# Antibody design against an ArsR-type helix-turn-helix protein

A lone tryptophan sits on a strand of our target, an HTH arsR-type domain-containing protein, in a site otherwise built largely from helices.

Here is the target: MDEVFKALGDPTRLRIVRMLAENGEVCVCKIVDELGIGQPAVSHHIGKLKQTGLLHSRREGQWIHYSLNIEAFETRPLAFLGDIVSTARQHVGKVSAACCE

And our starting antibody Fv: VH: EVQLVESGGGLVKPGGSLKLSCAASGFTISDYDMSWVRQTPEKRLEWVAMIFDYDSETYYPDSVKGRFTISRDNAKNTLYLQMSSLRSEDTAMYYCARFYEDYGFDYWGQGTLVTVSS VL: DIQMTQSPASQSASLGESVTITCLASQTIKDQLAWYQQKPGKSPQLLIYAADNLADGVPSRFSGSGSGTKFSFKISSLQAEDFVSYYCQQYLYFPLTFGGGTKLEIK

The predicted pose of the binder on its target:
Amino acid sequence: MDEVFKALGDPTRLRIVRMLAENGEVCVCKIVDELGIGQPAVSHHIGKLKQTGLLHSRREGQWIHYSLNIEAFETRPLAFLGDIVSTARQHVGKVSAACCE
Amino acid sequence: EVQLVESGGGLVKPGGSLKLSCAASGFTISDYDMSWVRQTPEKRLEWVAMIFDYDSETYYPDSVKGRFTISRDNAKNTLYLQMSSLRSEDTAMYYCARFYEDYGFDYWGQGTLVTVSS
Amino acid sequence: DIQMTQSPASQSASLGESVTITCLASQTIKDQLAWYQQKPGKSPQLLIYAADNLADGVPSRFSGSGSGTKFSFKISSLQAEDFVSYYCQQYLYFPLTFGGGTKLEIK
């Protein structure tokens, strides 16, 4: 789980995730064009996201297309955060044992 | 301090194979994108391979695709270039280089010479 | 593939003069261009990235400019150690490609 949040914990990777969310399947050349950074840098960030299972990829000739793995987002980071919030809501106002002496 | 030290160059006949090594120090090789760049006797610089900080993706120009393989051993902090089916035009000084974000190649090794001749 | 055409191939100049080296890309590379210095018997060293940004520790007499397809590299007030070779390189798309180099010689 921590690897998923480490992958998302980068401004460039969050921009990529948003771009894919808004546009569906996107070719690496369009990501290069939109972000204004070169293909080696884009491929680096994509690799970090893809290693965690958050992206789908599809090769078309010399180009690769990327899209969000929506199920992975739903079952992993979203589900984890949802559980934390739900659990915290059930314990609003609870105070644990007294401080250590 | 960042240091990259290549080794494994030498004289080899056409059609032969050779494996280059690049020992990295001052940084963890798995945290960076790494590359091999060669310089021909005519002093032309040619990019020949890149491996991203994950082993899942590698890139090569057409001139070496299918003949060269870049790899690394993270436990040894070492980058490799496996060369096969060598040709006379592969004769060059081979540099190990680090690619950092949008800086290009920010650190280079000293190079190791590969000579392919009969 | 993106071809990088670097000119001149060689240039003579005197100490204290300024020189300009040009790289032309066969298609737009935006600002994804680096300049390297190579001293005899040594590996290249990064001087400028993203067309006009000096790498750490590089003297301010070095500068770069340009975007798209035409790029310039300038050395102001040439010093003795500057009479070496220089290369441009694009990193917008694979394959990564270099210019042919410029050898700067003292008059």

Nothing here is measured in a lab: every structure and outcome is a computed prediction. Numbering is sequential along each chain. Binder residues are labelled heavy or light, and all others are the target's.

At the outset, light CDR3 lies against V32, Q39, P40 and that tryptophan, W63. Heavy CDR2 follows the helix from P40 to K50. The best design so far is our baseline.

Design 1. We combine heavy Y59F with light L92I, Y93G and F94L, and the prediction against the baseline is worse. Light Y93 normally touches C29, V32, Q39 and W63, and glycine has no side chain to replace it. That may matter, but no reliable pose emerges to check.

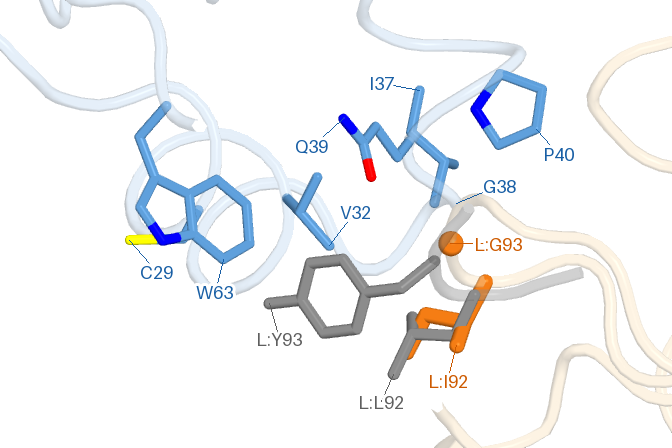
Light L92I and Y93G, overlaid on the earlier pose, with old side chains gray, new ones orange, and target V32, Q39 and W63 blue. Only one of the repeated predictions is pictured each time, with dashes for its possible hydrogen bonds; the description keeps to bonds found in a majority of the models.

Design 2. Under light L92Q, Y93F, F94L and L96P, predicted binding is worse. The variant cannot be placed with confidence. Polar glutamine may suit V32 less than leucine does, and proline could distort the loop.

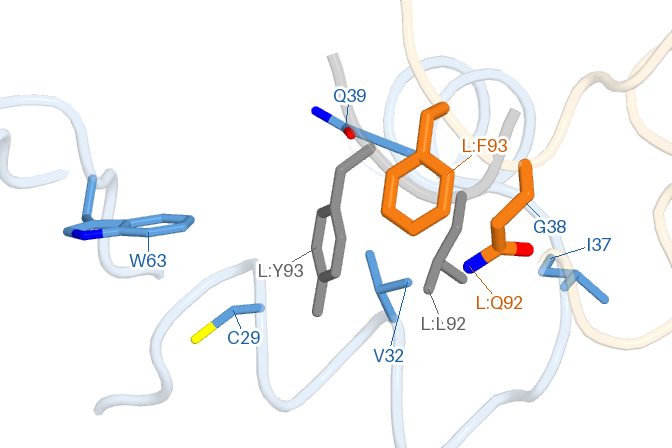
Light L92Q and Y93F near target V32, Q39 and W63.

Design 3. With heavy F52E and F99H plus light K30Y and Q32I, predicted affinity goes down. We give up two phenylalanines on P40, light K30's salt bridge to target D33, and the glutamine that hydrogen-bonds to G38's backbone. The new pose is uncertain, and any of these could contribute.

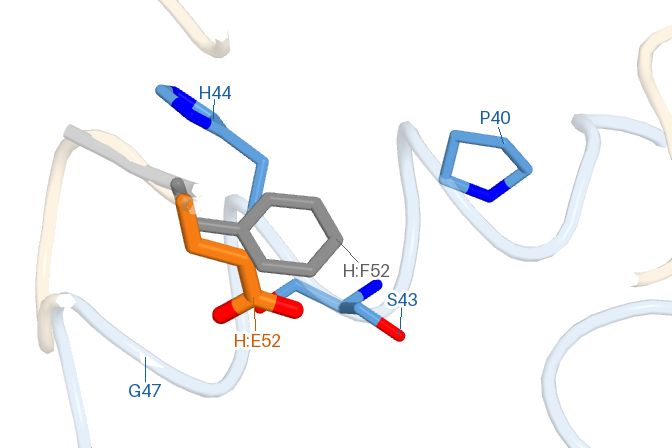
Heavy F52E, overlaid on the earlier pose, beside target P40, S43 and H44.

Design 4. In silico, heavy Y54F with light Y91E is on par with the baseline. The heavy-chain ring shifts from G47 to K48 and Q51, while light 91 only grazes the target either way. We keep neither swap.

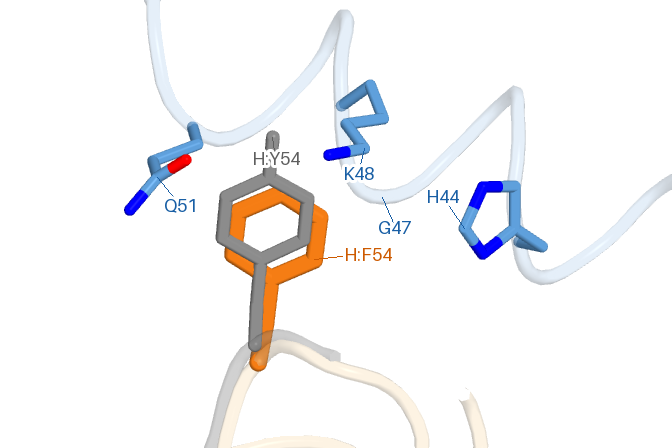
Heavy Y54F with target G47, K48 and Q51.

Design 5. For heavy Y54I and light Q32L, the model expects binding to hold. The isoleucine keeps G47 and adds Q51. The leucine keeps I37 but loses the hydrogen bond to G38, and heavy D102 now meets I37. Gains and losses may cancel, and the baseline stands.

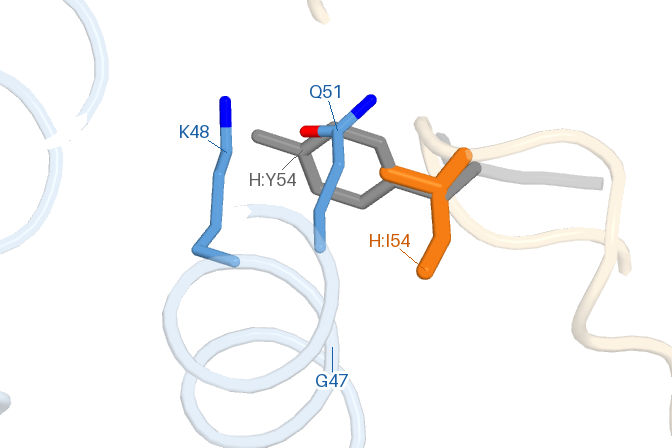
Heavy Y54I beside target G47 and Q51.

Design 6. Carrying heavy I29V and light F94I, the antibody is predicted to bind more weakly. Heavy I29 has no steady target contact, whereas light F94 rests on Q39 and P40. Aromatic rings pair well with proline, so the lost ring is our likelier suspect, though we lack a dependable pose.

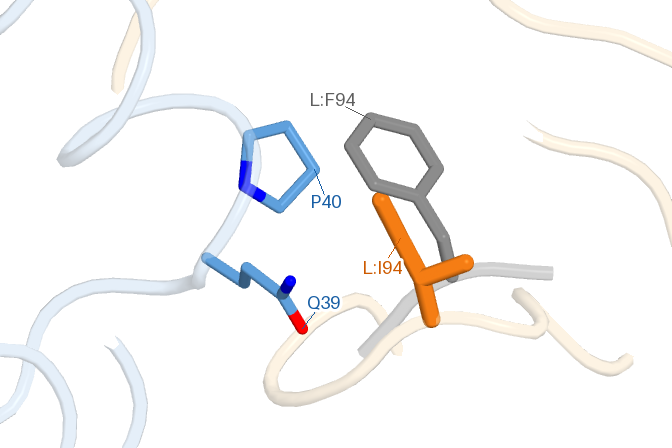
Light F94I with target Q39 and P40.

Design 7. Heavy E57R with light L92V and F94S computes as worse than the baseline. Arginine puts a positive charge where glutamate pairs with K50, and both light swaps shrink hydrophobic contact residues. With the pose unresolved, repulsion and lost packing remain inferences.

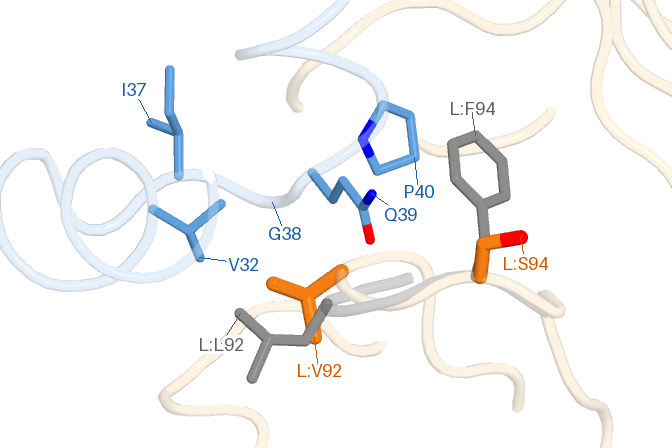
Light L92V and F94S, overlaid on the earlier pose, near target V32, Q39 and P40.

Design 8. Under heavy F52V and light Y93L, modelled binding is better. Valine keeps S43 but releases P40 and H44; leucine keeps V32, Q39 and W63 but releases C29. Heavy M50, Y59 and D102 gain contacts with P40, I64 and I37 respectively, although heavy D53 loses its salt bridge to K48. Perhaps smaller side chains let their neighbours settle in. Both swaps carry forward.

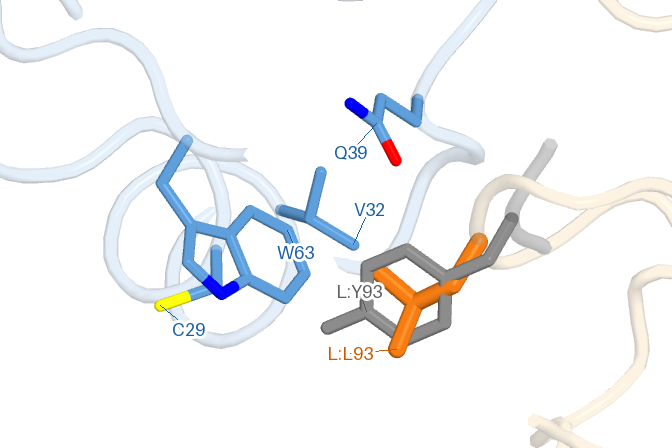
Light Y93L among target C29, V32, Q39 and W63.

Design 9. With heavy Y54Q and F99I plus light Q32M, predicted affinity drops sharply. The original residues cover K48 and Q51, P40, and the I37–G38 loop. Disturbing three patches together may be too much, but there is no trustworthy pose to consult.

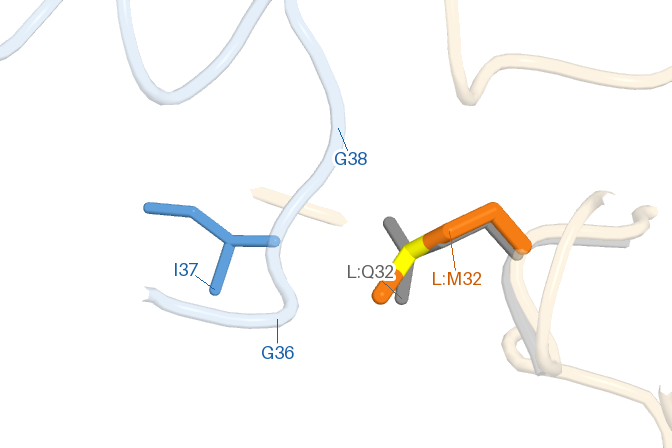
Light Q32M beside target G36, I37 and G38.

Design 10. In silico, heavy V52H with heavy D55A declines relative to the baseline. Histidine touches G47 instead of S43, and heavy 55 has no steady contact either way. Heavy D53 regains K48, but heavy Y59 loses I64, suggesting that the larger, polar ring displaces the loop.

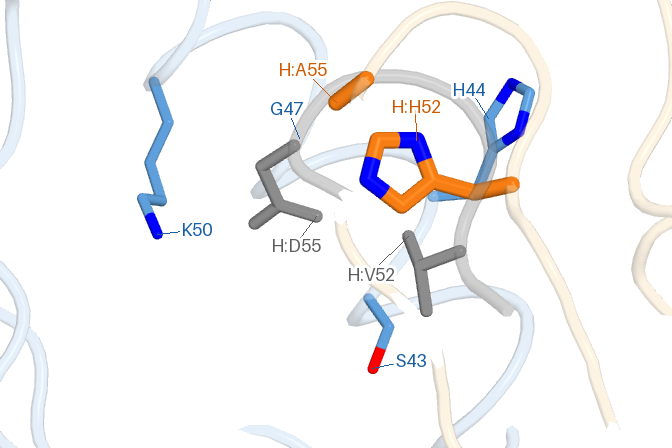
Heavy V52H and D55A near target S43, G47 and K50.

Design 11. For heavy D33L and V52I with light Y91D, the model expects binding to rise. Heavy D33 by now only brushes P40 and H44, whereas leucine nestles against both, plausibly a better match for their rings. Heavy 52 stays on S43, and light 91 remains peripheral. Heavy Y54 gains H44 and heavy E57 pairs with R59, while heavy M50 leaves P40. We keep all three swaps.

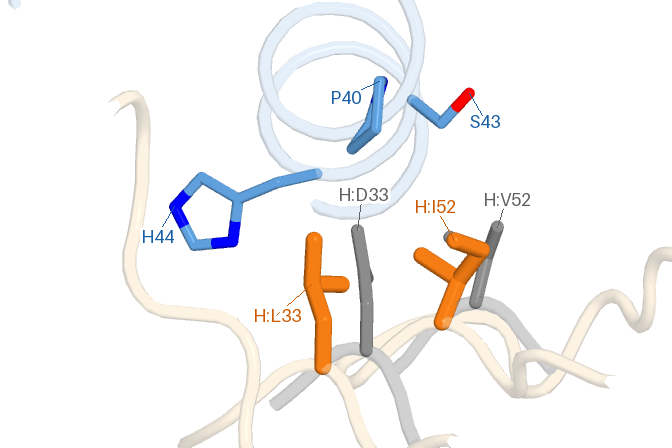
Heavy D33L and V52I with target P40, S43 and H44.

Design 12. Carrying heavy Y59N and light L93S, the antibody is predicted to be a far weaker binder. Small polar residues replace those covering I64, V32, Q39 and W63. No convincing pose results, but lost hydrophobic packing is a reasonable guess.

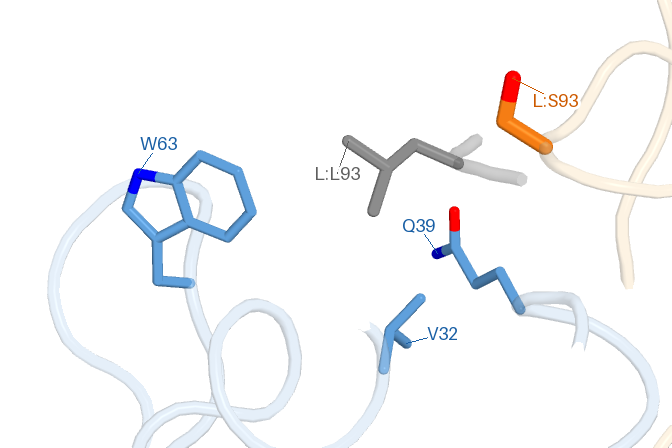
Light L93S near target V32, Q39 and W63.

Design 13. Heavy I52V, Y59W and Y100N with light K30N compute as better than the baseline. At heavy 59, tryptophan extends the I64 contact to V28 and W63, and that broader hydrophobic cover may explain the gain. Heavy E57 trades R59 for I64 and a hydrogen bond to Y66. Heavy 52 keeps S43, and heavy 100 still has no steady partner. Light 30 loses its salt bridge to target D33, and heavy Y54 leaves H44 and G47. All four swaps stay.

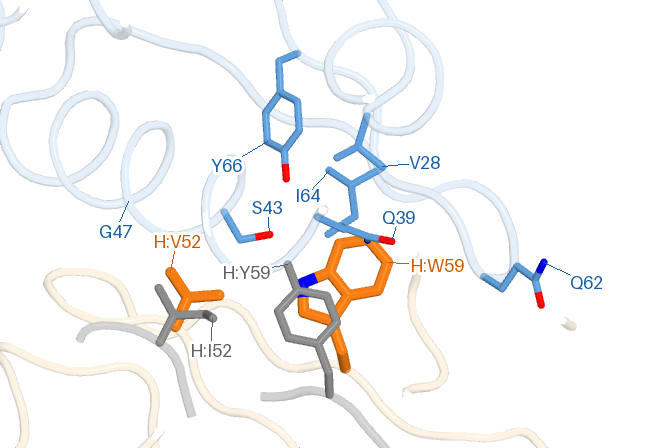
Heavy Y59W and I52V among target V28, S43, I64 and Y66.

Design 14. Under heavy L33D and W59Y with light L92Y and F94I, predicted binding is far worse. The heavy reversions surrender packing against P40, H44, V28 and W63, and light I94 also loses P40. Hydrogen bonds to Y66 and R59 disappear. New contacts, including light Y92's hydrogen bond to target D33, apparently cannot compensate.

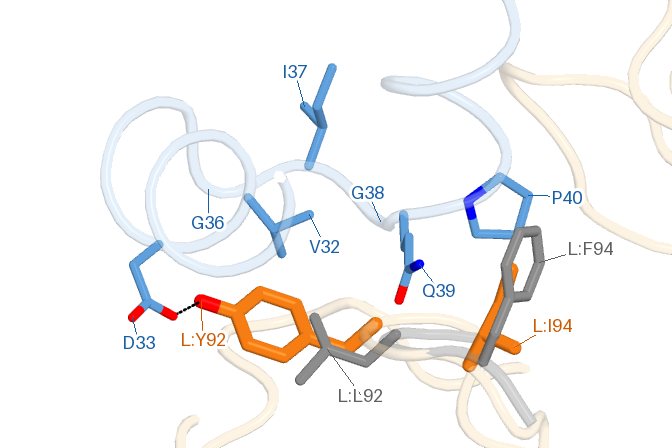
Light L92Y and F94I beside target V32, D33, Q39 and P40.

Design 15. With heavy D53S and light D31N, predicted affinity goes up. Serine preserves the hydrogen bond to H44 with less bulk, perhaps making room for heavy Y54, which regains H44 and G47. Light 31 has no steady contact before or after. We keep both swaps.

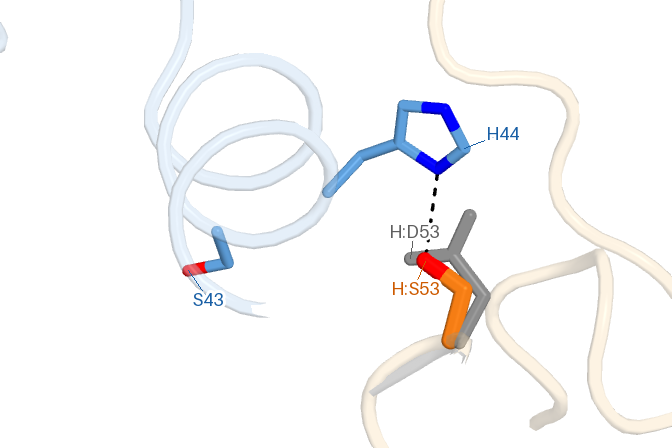
Heavy D53S with target S43 and H44.

Design 15 is our overall best, predicted to bind far better than the start, with moderate confidence in its interface. It carries heavy D33L, F52V, D53S, Y59W and Y100N, and light K30N, D31N, Y91D and Y93L.

Here is its sequence: VH: EVQLVESGGGLVKPGGSLKLSCAASGFTISDYLMSWVRQTPEKRLEWVAMIVSYDSETWYPDSVKGRFTISRDNAKNTLYLQMSSLRSEDTAMYYCARFNEDYGFDYWGQGTLVTVSS VL: DIQMTQSPASQSASLGESVTITCLASQTINNQLAWYQQKPGKSPQLLIYAADNLADGVPSRFSGSGSGTKFSFKISSLQAEDFVSYYCQQDLLFPLTFGGGTKLEIK

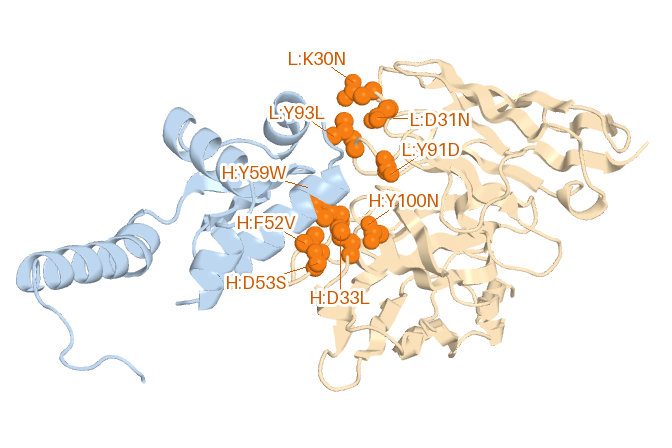
The final complex, with the target pale blue, the binder pale orange, and side chains that differ from the start as orange spheres.

So what does this target want? Swaps always arrive in groups here, so individual credit is tentative. Along the helix, the predictions favor leucine at heavy 33 against P40 and H44, valine or isoleucine at heavy 52 against S43, and a small hydrogen-bonding residue at heavy 53. Heavy 54 appears to tolerate tyrosine, phenylalanine or isoleucine. Toward the strands, they favor tryptophan at heavy 59 and glutamate at heavy 57, within reach of K50 and Y66.

They also favor leucines at light 92 and 93 over V32, with light CDR3's backbone hydrogen-bonded to Q39, and phenylalanines at light 94 and heavy 99 on P40. They argue against replacing either ring, against glycine or serine at light 93, and against charged or polar side chains at heavy 52.